Target, a methyltransferase from Alphaproteobacteria (possibly a single domain of it): MTLAAPGRDLAVPVGTGRNLALVARHYPKARLVGLDISSEMLRSAEAAIARAGAHERTLLGRADAAAFDPQRLFGEPGFDRVFISYSLSMIPDWERALTQALSVVEPGGALHVADFGQQERLPRWFRGGLRAWLAKFHVTPRAHLFDAGRRAALAHGGAVAEARLYRGYAWAMTISR
Binder, the 63-residue starting design: DDDDDDEEELINEMAKEMAASSSPQIAKVLAEKGFSPSFIKKFLKEFFKYIKFDLRFFALLLQ

A model of the two together, with the target as the first chain:
């Protein structure tokens, strides 16, 4: 048996590949998949994966996170773990991207999300600078992230775990199937 | 134990790369918004602490 490690992992979107490189370290036998709409991001992700020594077990594809077919794009019907990192805040149709990502999680698997929170407990001076920076790139932290996650989990009969991290800088959730 | 040290080193290197690539752009944006050079220096130092925490949290989430 060559699949003793966790199965197939998908990063949506892969961005520069930072998180996928961490996944590669934690699951050294897993087959890894990443998608992004930006060719420039995919090139950066290729470099990051190569540095992590995971090139031969990683597939990268160009796709819209809100509307992709994993079978057509990667030859995989579904994944054991799906990761969305700091991207729902930049996707206009972010609820569709969330439900699409959950739809490709295999039964018994999970969707993991980390994104900007609401800065509810950050010092005022730092929050001011952060918001100025995020506004430049049209980053919209999703105040209803957890509501959307709970609705998605209810539709699939799954469970959701939520966390507000580091004074609201980041919110995280895990939706189990 | 050695895996934990390697992961922390990876996180530190990733954070340094992000700092080097992002600092000029962040500084430009904040300067255009009227923030002082001393504020911008302080902000960047604090901001990259959060980048490190974010990377570390993601690694823990995988465990």
């Amino acid at each position: 048996m060559t699949l003793a490690a966790p199965g197939r992992d998908l990063a949506v979107p892969v961005g520069t590949g930072r998180n996928l490189a961490l996944v590669a370290r934690h699951y050294p036998k897993a087959r890894l998949v990443g998608l992004d709409i930006s060719s420039e991001m995919l090139r950066s992700a290729e470099a990051a994966i190569a540095r992590a020594g995971a090139h031969e077990r990683t597939l990268l594809g160009r796709a819209d996170a809100a509307a992709f077919d994993p079978q057509r794009l990667f030859g995989e019907p579904g994944f054991d773990r799906v990761f969305i990192s700091y991207s729902l805040s930049m996707i206009p149709d972010w609820e569709r991207a969330l439900t699409q990502a959950l739809s490709v999680v295999e039964p018994g698997g999970a969707l993991h999300v980390a994104d900007f929170g609401q800065q509810e407990r950050l010092p005022r001076w730092f929050r001011g600078g952060l918001r100025a920076w995020l506004a430049k790139f049209h980053v919209t932290p999703r105040a209803h992230l957890f509501d959307a996650g709970r609705r998605a989990a209810l539709a699939h009969g799954g469970a959701v775990a939520e966390a507000r991290l580091y004074r609201g800088y980041a919110w995280a959730m895990t939706i189990s199937r | 134990d050695d895996d934990d040290d390697d992961e922390e080193e990876l996180i530190n290197e990733m954070a340094k790369e992000m700092a080097a690539s992002s600092s000029p752009q962040i500084a430009k944006v904040l300067a255009e918004k009227g923030f002082s050079p001393s504020f911008i220096k302080k902000f960047l130092k604090e901001f990259f602490k959060y980048i490190k925490f974010d990377l570390r949290f993601f690694a823990l989430l995988l465990q």

The site on the target had two neighboring parts. The first was a helix running from Arg18 to His26, with Phe83 and His112 close by; it offered greasy side chains such as Leu22 and Val23, but also the positive charges of Arg18 and Arg25. The second was a helical stretch from Trp125 to Phe137, rich in aromatic residues and broken by the small residues Gly128, Gly129 and Ala132. Beside it lay a patch containing Leu122, Tyr166 and Tyr169.

The binder met this surface with two helices. Helix 1 carried Glu7, which hydrogen-bonded to target His26, and Met14, which rested on target Arg18. Further along, Ile26, Val29 and Leu30 lay against the aromatic stretch. Helix 2 supplied most of the greasy surface: Phe39, Phe43, Phe47 and Tyr50 covered the region around target Trp125 and Phe126, while Phe58 and Leu62 sat among target Leu22, Val23 and Phe83. Everything here, structures and outcomes alike, is the output of computational models, and no experiment has checked any of it.

Each step below started from the current lead, the best design up to that point.

The first step tried D2E, near the start of helix 1. The interface with the target after D2E was predicted to be about as stable as before, so the current lead stayed as it was. Asp2 had no lasting contact with the target, and neither did Glu2. The one recorded change was at the binder's Glu7, which now also rested against target His26. Both side chains are acidic and differ only in length, which probably explains why so little changed.

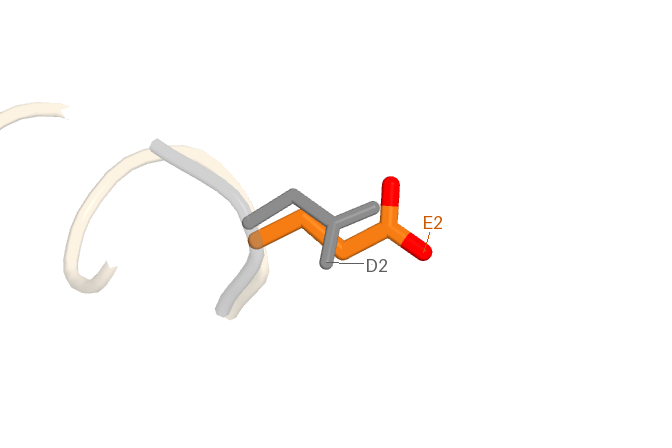
D2E, with the old side chain in gray and the new one in orange; target residues would be blue, but none is close enough to be drawn. Throughout, dashed lines are the polar contacts of just the one model drawn; only those that persist from model to model count as bonds in the text.

The second step combined F39Y, D54L and L62R, all on helix 2. Under this trio, the predicted affinity of the binder moved sharply downward, and none of the three was kept. In the current lead, Phe39 lay on target Trp125 and Gly129, and Asp54 hydrogen-bonded to target Tyr86. Leu62 was surrounded by target Leu22, Val23, His26, Tyr27 and Phe83. The model could not place the variant reliably, so its new contacts are unknown. A likely contributor was the charged arginine at 62, which suits a greasy pocket poorly, but the three mutations were not separated.

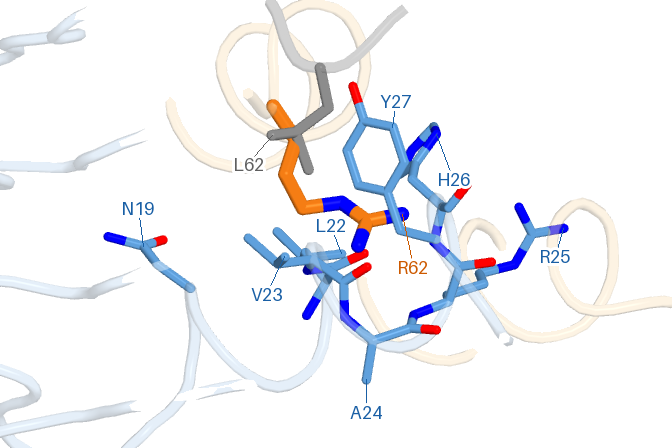
L62R laid onto the earlier design's pose, with target Leu22, Val23, His26 and Tyr27 among the residues drawn.

Next came D3S, L30I and F43L together. Predicted binding with this set worsened by a large margin, and the lead was unchanged. Asp3 had no steady partner on the target, Leu30 sat against target Gly129, and Phe43 covered target Phe126, Gly129 and Leu130. Again the variant had no trustworthy placement. Leucine is greasy but lacks phenylalanine's flat ring, so F43L may have cost some aromatic contact; the blame cannot be assigned within the set.

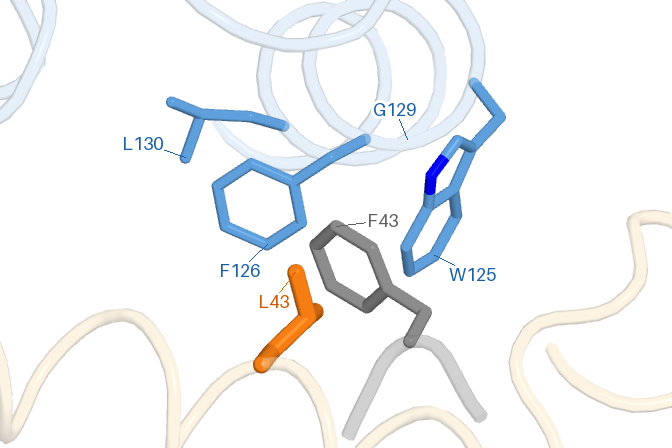
F43L laid onto the earlier design's pose, beside target Trp125, Phe126, Gly129 and Leu130.

The fourth step paired F39P with E46M on helix 2. For this pair the predicted binding call was strongly weakened relative to the current lead, so both were dropped. Phe39 had been resting on target Trp125 and Gly129, and Glu46 on target Trp125 and Phe126. The model gave no dependable pose for the variant. Proline tends to disrupt helices and is smaller than phenylalanine, so it may have disturbed this part of helix 2, though E46M could have contributed.

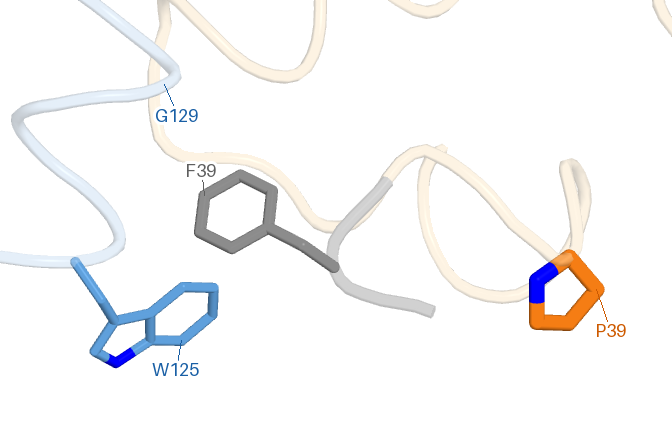
F39P laid onto the earlier design's pose, near target Trp125 and Gly129.

The fifth step was a single mutation, F53M, toward the far end of helix 2. The interface with the target after F53M was predicted to be more stable, and Met53 was carried forward. Phe53 had rested against target Tyr166. Met53 kept that contact, and the backbone at position 53 now also hydrogen-bonded to Tyr166. Methionine is greasy and flexible, so it could plausibly cover the tyrosine while allowing the backbone closer. Because F53M was made alone, the predicted gain belongs to it.

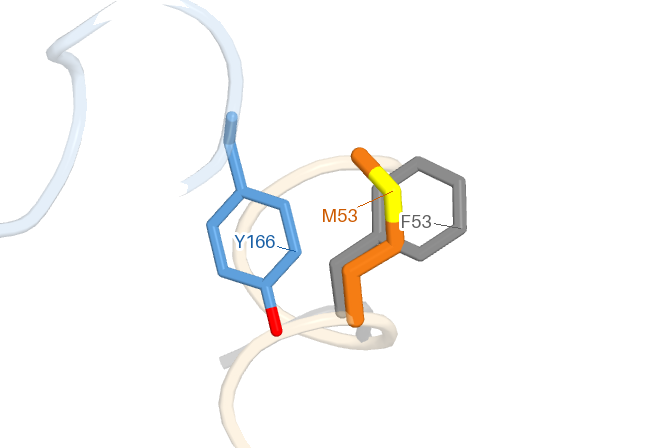
F53M, next to target Tyr166.

The sixth step joined S21E on helix 1 with L61Q near the end of helix 2. Under the pair, the predicted affinity of the binder moved upward, and both mutations entered the current lead. Ser21 had touched nothing steadily, whereas Glu21 formed a salt bridge with target Arg18. Position 61 stayed marginal: Leu61 had only grazed target His112, and Gln61 only grazed His112 and Thr174. The binder's Lys33 lost its contact with target Ala132. The new pairing of opposite charges is the most visible candidate for the gain, but the two mutations were never tested apart.

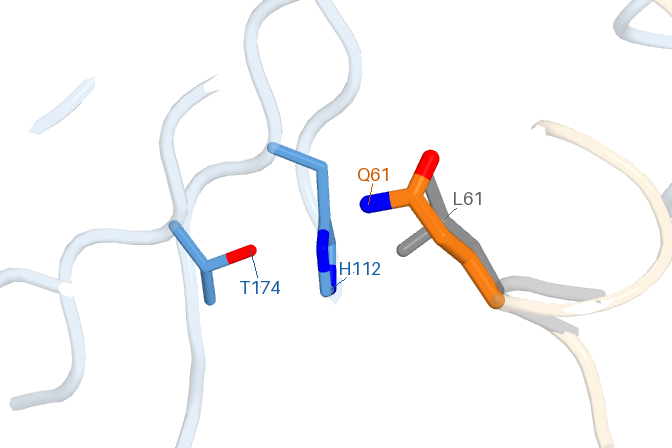
L61Q, near target His112 and Thr174.

Q25Y on helix 1 and F43N on helix 2 were tried next. Predicted binding with the two worsened greatly, and Gln25 and Phe43 stayed. Gln25 had been lying on target Trp133, and Phe43 on target Phe126, Gly129 and Leu130. No reliable pose emerged for the variant. Asparagine is small and polar, a poor substitute for an aromatic ring on a greasy surface, which may be part of the explanation; the share owed to Q25Y is unknown.

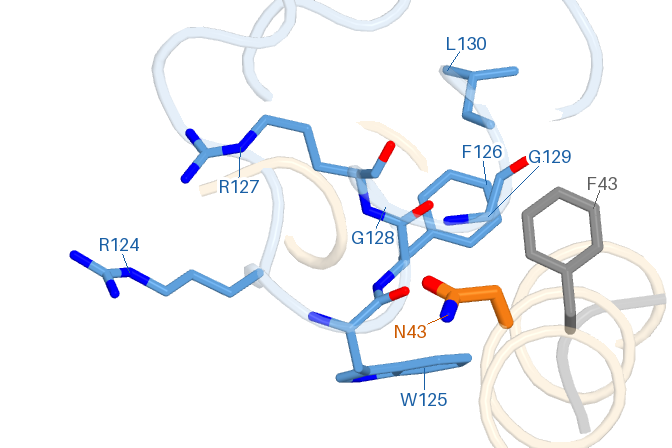
F43N laid onto the earlier design's pose, with target Trp125, Phe126, Gly129 and Leu130 among the residues drawn.

The eighth step brought together F35W, in the loop between the helices, and M53L and D54S on helix 2. For this trio the predicted binding call was improved relative to the current lead, and all three were carried forward. Phe35 had touched target Ala132; Trp35 touched target Gly129 instead. Leu53 kept both the backbone hydrogen bond to Tyr166 and the contact with its side chain, and Ser54 kept Asp54's hydrogen bond to Tyr86. Elsewhere, the binder's Glu7 reached target Arg25 and His26, and its Glu17 formed a salt bridge with target Arg18. Val29 gave up its contacts with target Trp133 and Phe137, and Phe39 its contact with Gly129. The added charge pairing may have outweighed those losses, but no single mutation can be credited.

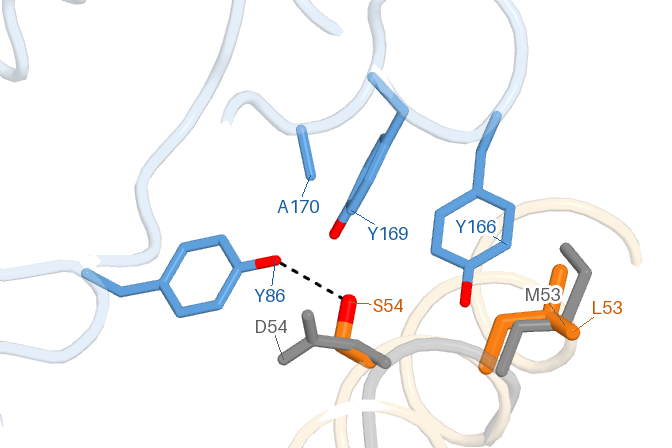
D54S and M53L, near target Tyr86, Tyr166, Tyr169 and Ala170.

The ninth step set M18N on helix 1 alongside L53I and F58H on helix 2. The interface with the target after these changes was predicted to be much less stable, so the lead kept Met18, Leu53 and Phe58. Met18 had rested on target Arg18; Asn18 instead touched target Tyr86 and Phe116 and hydrogen-bonded to Tyr169. Ile53 and His58 had no lasting contacts, though Leu53 had held Tyr166 and Phe58 had covered Asn19, Leu22, Val23 and Phe83. The binder's Asp3 and Glu7 also lost their links to Arg25. So much rearrangement suggests that the binder had settled in a different position, and histidine's greater polarity at 58 may have contributed.

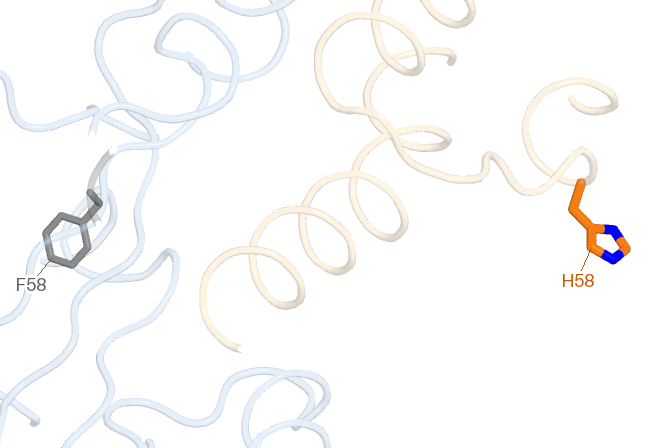
F58H, with the old binder laid onto the new pose; no target residue is close enough to be drawn.

D6E, near the start of helix 1, was tested alone. Under D6E, the predicted affinity of the binder hardly moved, and Asp6 was retained. Asp6 had only brushed target Arg25, while Glu6 formed a salt bridge with it. Glu7, however, lost some of its own contact with Arg25. Glu7 and the backbone of Asp3 already engaged that arginine in the lead, so a further acid may simply have been redundant.

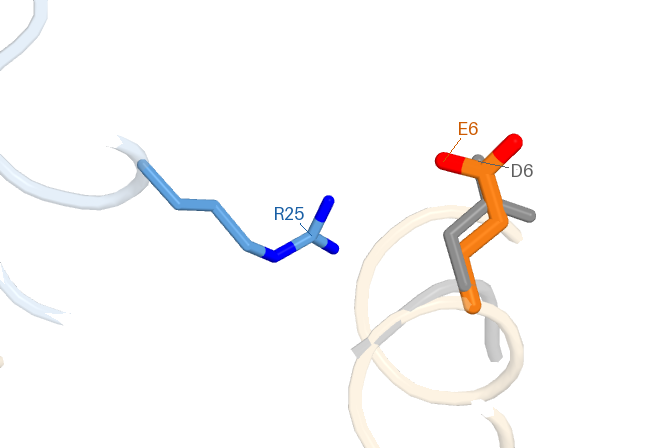
D6E, beside target Arg25.

The same D6E was then combined with D1N at the very start of the chain. Predicted binding with the pair held steady, and neither was adopted. Position 1 had no lasting contact with the target as either aspartate or asparagine, and Glu6 again formed its salt bridge with Arg25. Removing a negative charge from a residue that touched nothing would be expected to matter little, in line with this result.

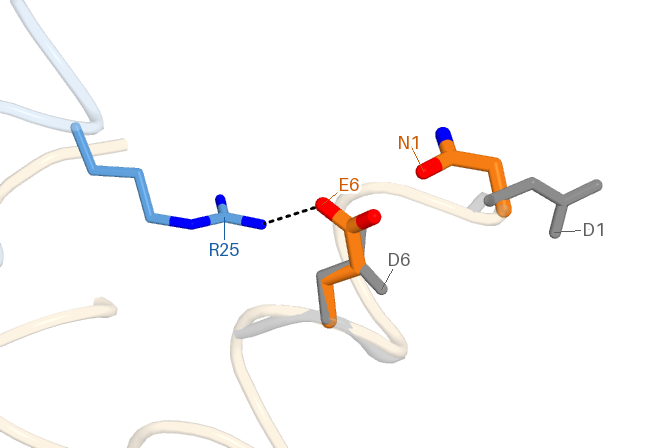
D6E and D1N, with target Arg25.

The twelfth step was K42S, a single mutation on helix 2. For K42S the predicted binding call was strongly weakened relative to the current lead, so Lys42 stayed. Both Lys42 and Ser42 touched target Trp125. Farther away, the backbone hydrogen bond from Asp3 to Arg25 disappeared, as did Glu7's packing against the same arginine. Serine is much shorter than lysine and can cover less of a tryptophan, but the contacts alone do not account for so large a drop.

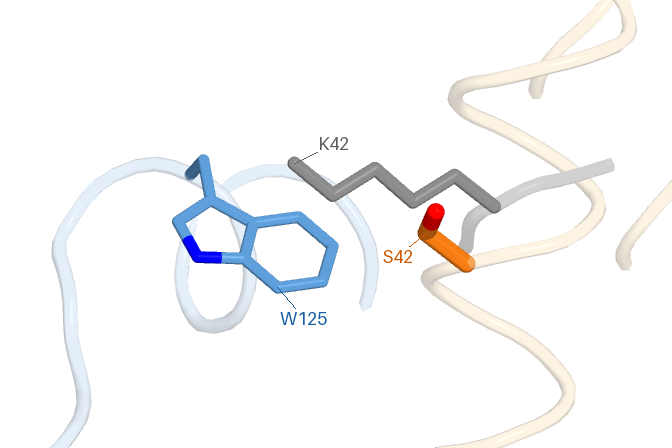
K42S, against target Trp125.

Three helix 2 mutations followed: E46K, L53A and L62I. The interface with the target after this trio was predicted to be much less stable, and the lead did not change. Glu46 had rested on target Trp125 and Phe126, Leu53 on Tyr166, and Leu62 within its pocket of Leu22, Val23, His26, Tyr27 and Phe83. The variant could not be placed with confidence. Alanine's small side chain would leave less to cover Tyr166, one plausible cause among three.

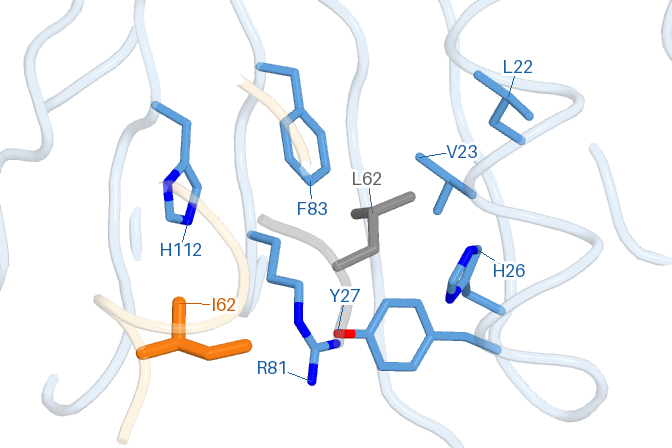
L62I laid onto the earlier design's pose, with target Leu22, Val23, His26, Tyr27 and Phe83 among the residues drawn.

K33M, near the end of helix 1, was another single mutation. Under K33M, the predicted affinity of the binder moved sharply downward, and Lys33 was kept. Lysine and methionine both rested on target Ala132, and no other contact was recorded as changing. The swap removed a positive charge, but nothing in the contacts shows why that should matter so much. The result is best left unexplained.

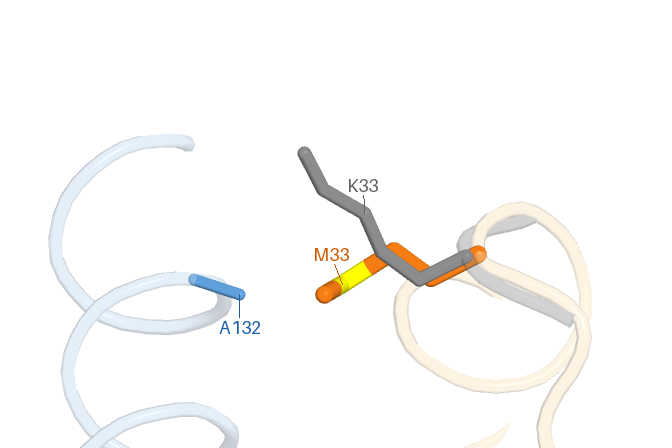
K33M, beside target Ala132.

The fifteenth step grouped F39S, L55E and L62Y, all on helix 2. Predicted binding with them worsened by a wide margin, and none was kept. Phe39 had lain on target Trp125; Ser39 had no steady contact. Position 55 was peripheral either way. Tyr62 kept its backbone hydrogen bond to Tyr27 and touched Val23, Arg81 and Phe83, but lost Leu22 and His26. The binder's Leu10 gained a contact with Arg25 and its Phe47 one with Tyr169, while Asp3 and Glu7 let go of Arg25. Losing the aromatic ring at 39 probably hurt, though the other mutations may have too.

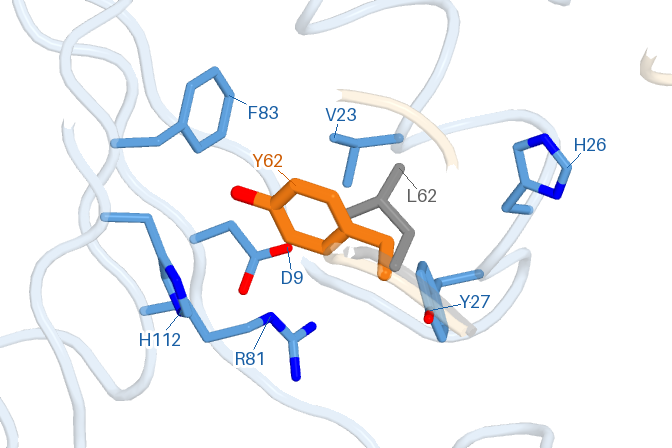
L62Y, with target Val23, His26, Tyr27, Arg81 and Phe83 among the residues drawn.

D3N and E17Y on helix 1 were next joined with F58Y on helix 2. For this combination the predicted binding call was far weaker relative to the current lead, and all three were set aside. Asn3 lost the backbone hydrogen bond to target Arg25. Tyr17 still touched target Arg18 but could not replace Glu17's salt bridge. Tyr58 held all of Phe58's contacts and added Ser85, while Phe57 gained Tyr166. Glu7 lost its packing and salt bridge with Arg25. The weakened charge pairing with the two arginines is a reasonable suspect, although the mutations were not separated.

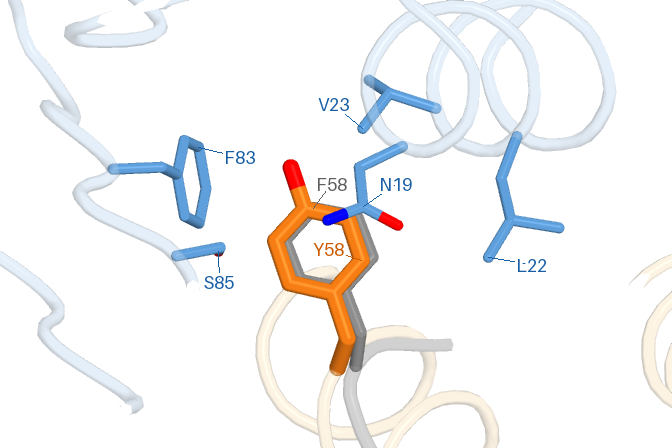
F58Y, among target Asn19, Leu22, Val23, Phe83 and Ser85.

The next step combined E17P and L30K on helix 1 with L62G on helix 2. The interface with the target after these three was predicted to be much less stable, so the current lead stood. Glu17 had paired with target Arg18, Leu30 had rested on Gly129, and Leu62 had filled its pocket. The model found no dependable pose for the variant. Glycine has no side chain to fill that pocket, which may explain part of the loss, but each of the other two also removed an established contact.

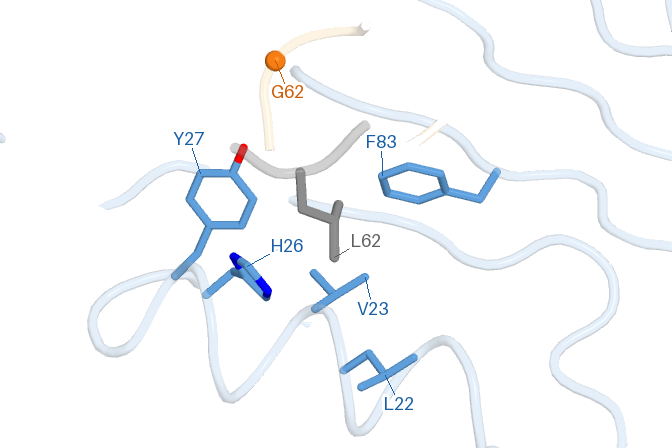
L62G laid onto the earlier design's pose, with target Leu22, Val23, His26, Tyr27 and Phe83.

The best design overall was therefore the one reached at the eighth step, carrying S21E, F35W, F53L, D54S and L61Q relative to the start. Its predicted binding was far better than the starting design's, and its modelled interface was confident.

Final design: DDDDDDEEELINEMAKEMAAESSPQIAKVLAEKGWSPSFIKKFLKEFFKYIKLSLRFFALQLQ

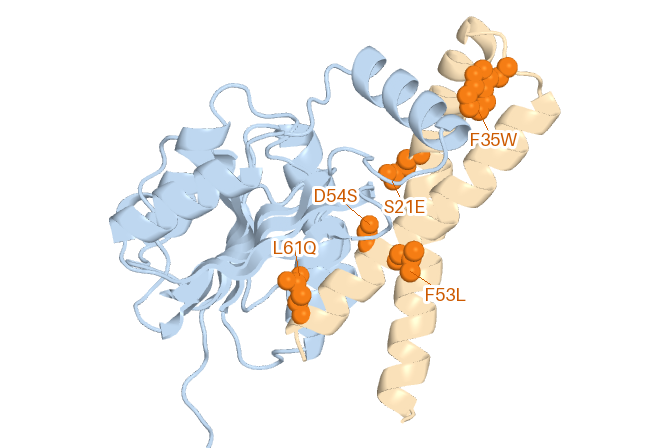
The whole final complex, target in pale blue and binder in pale orange, with the side chains that differ from the start as orange spheres.

What the predictions favor for this target is a greasy helix 2 joined to an acidic face on helix 1. On helix 2, Phe39 and Phe43 cover the stretch around Trp125 to Leu130, and every replacement tried at either position belonged to a much weaker design. Phe58 and Leu62 fill the pocket around Leu22, Val23 and Phe83. Histidine and tyrosine at 58, and arginine, isoleucine, tyrosine and glycine at 62, all appeared in losing sets. Because all of these came in combinations, the case for keeping the original residues is strong but not proven position by position.

Position 53, over Tyr166, favors a flexible greasy side chain: methionine improved on phenylalanine when tested alone, and leucine was part of a further gain. Isoleucine and alanine there appeared only in losing sets. At 54, a small polar serine kept the hydrogen bond to Tyr86, whereas leucine came with a loss.

On helix 1, acids at 7, 17 and 21 face Arg18 and Arg25, and opposite charge is the sensible match. More acid is not automatically better, since a new salt bridge from position 6 changed little. Lys33 and Lys42 deserve particular caution: each was changed alone, to methionine and serine respectively, with a large predicted loss that the contacts do not fully explain. The predictions therefore advise against polar or undersized residues in the greasy pockets, against proline within the helices, and against replacing those two lysines merely because their contacts look modest.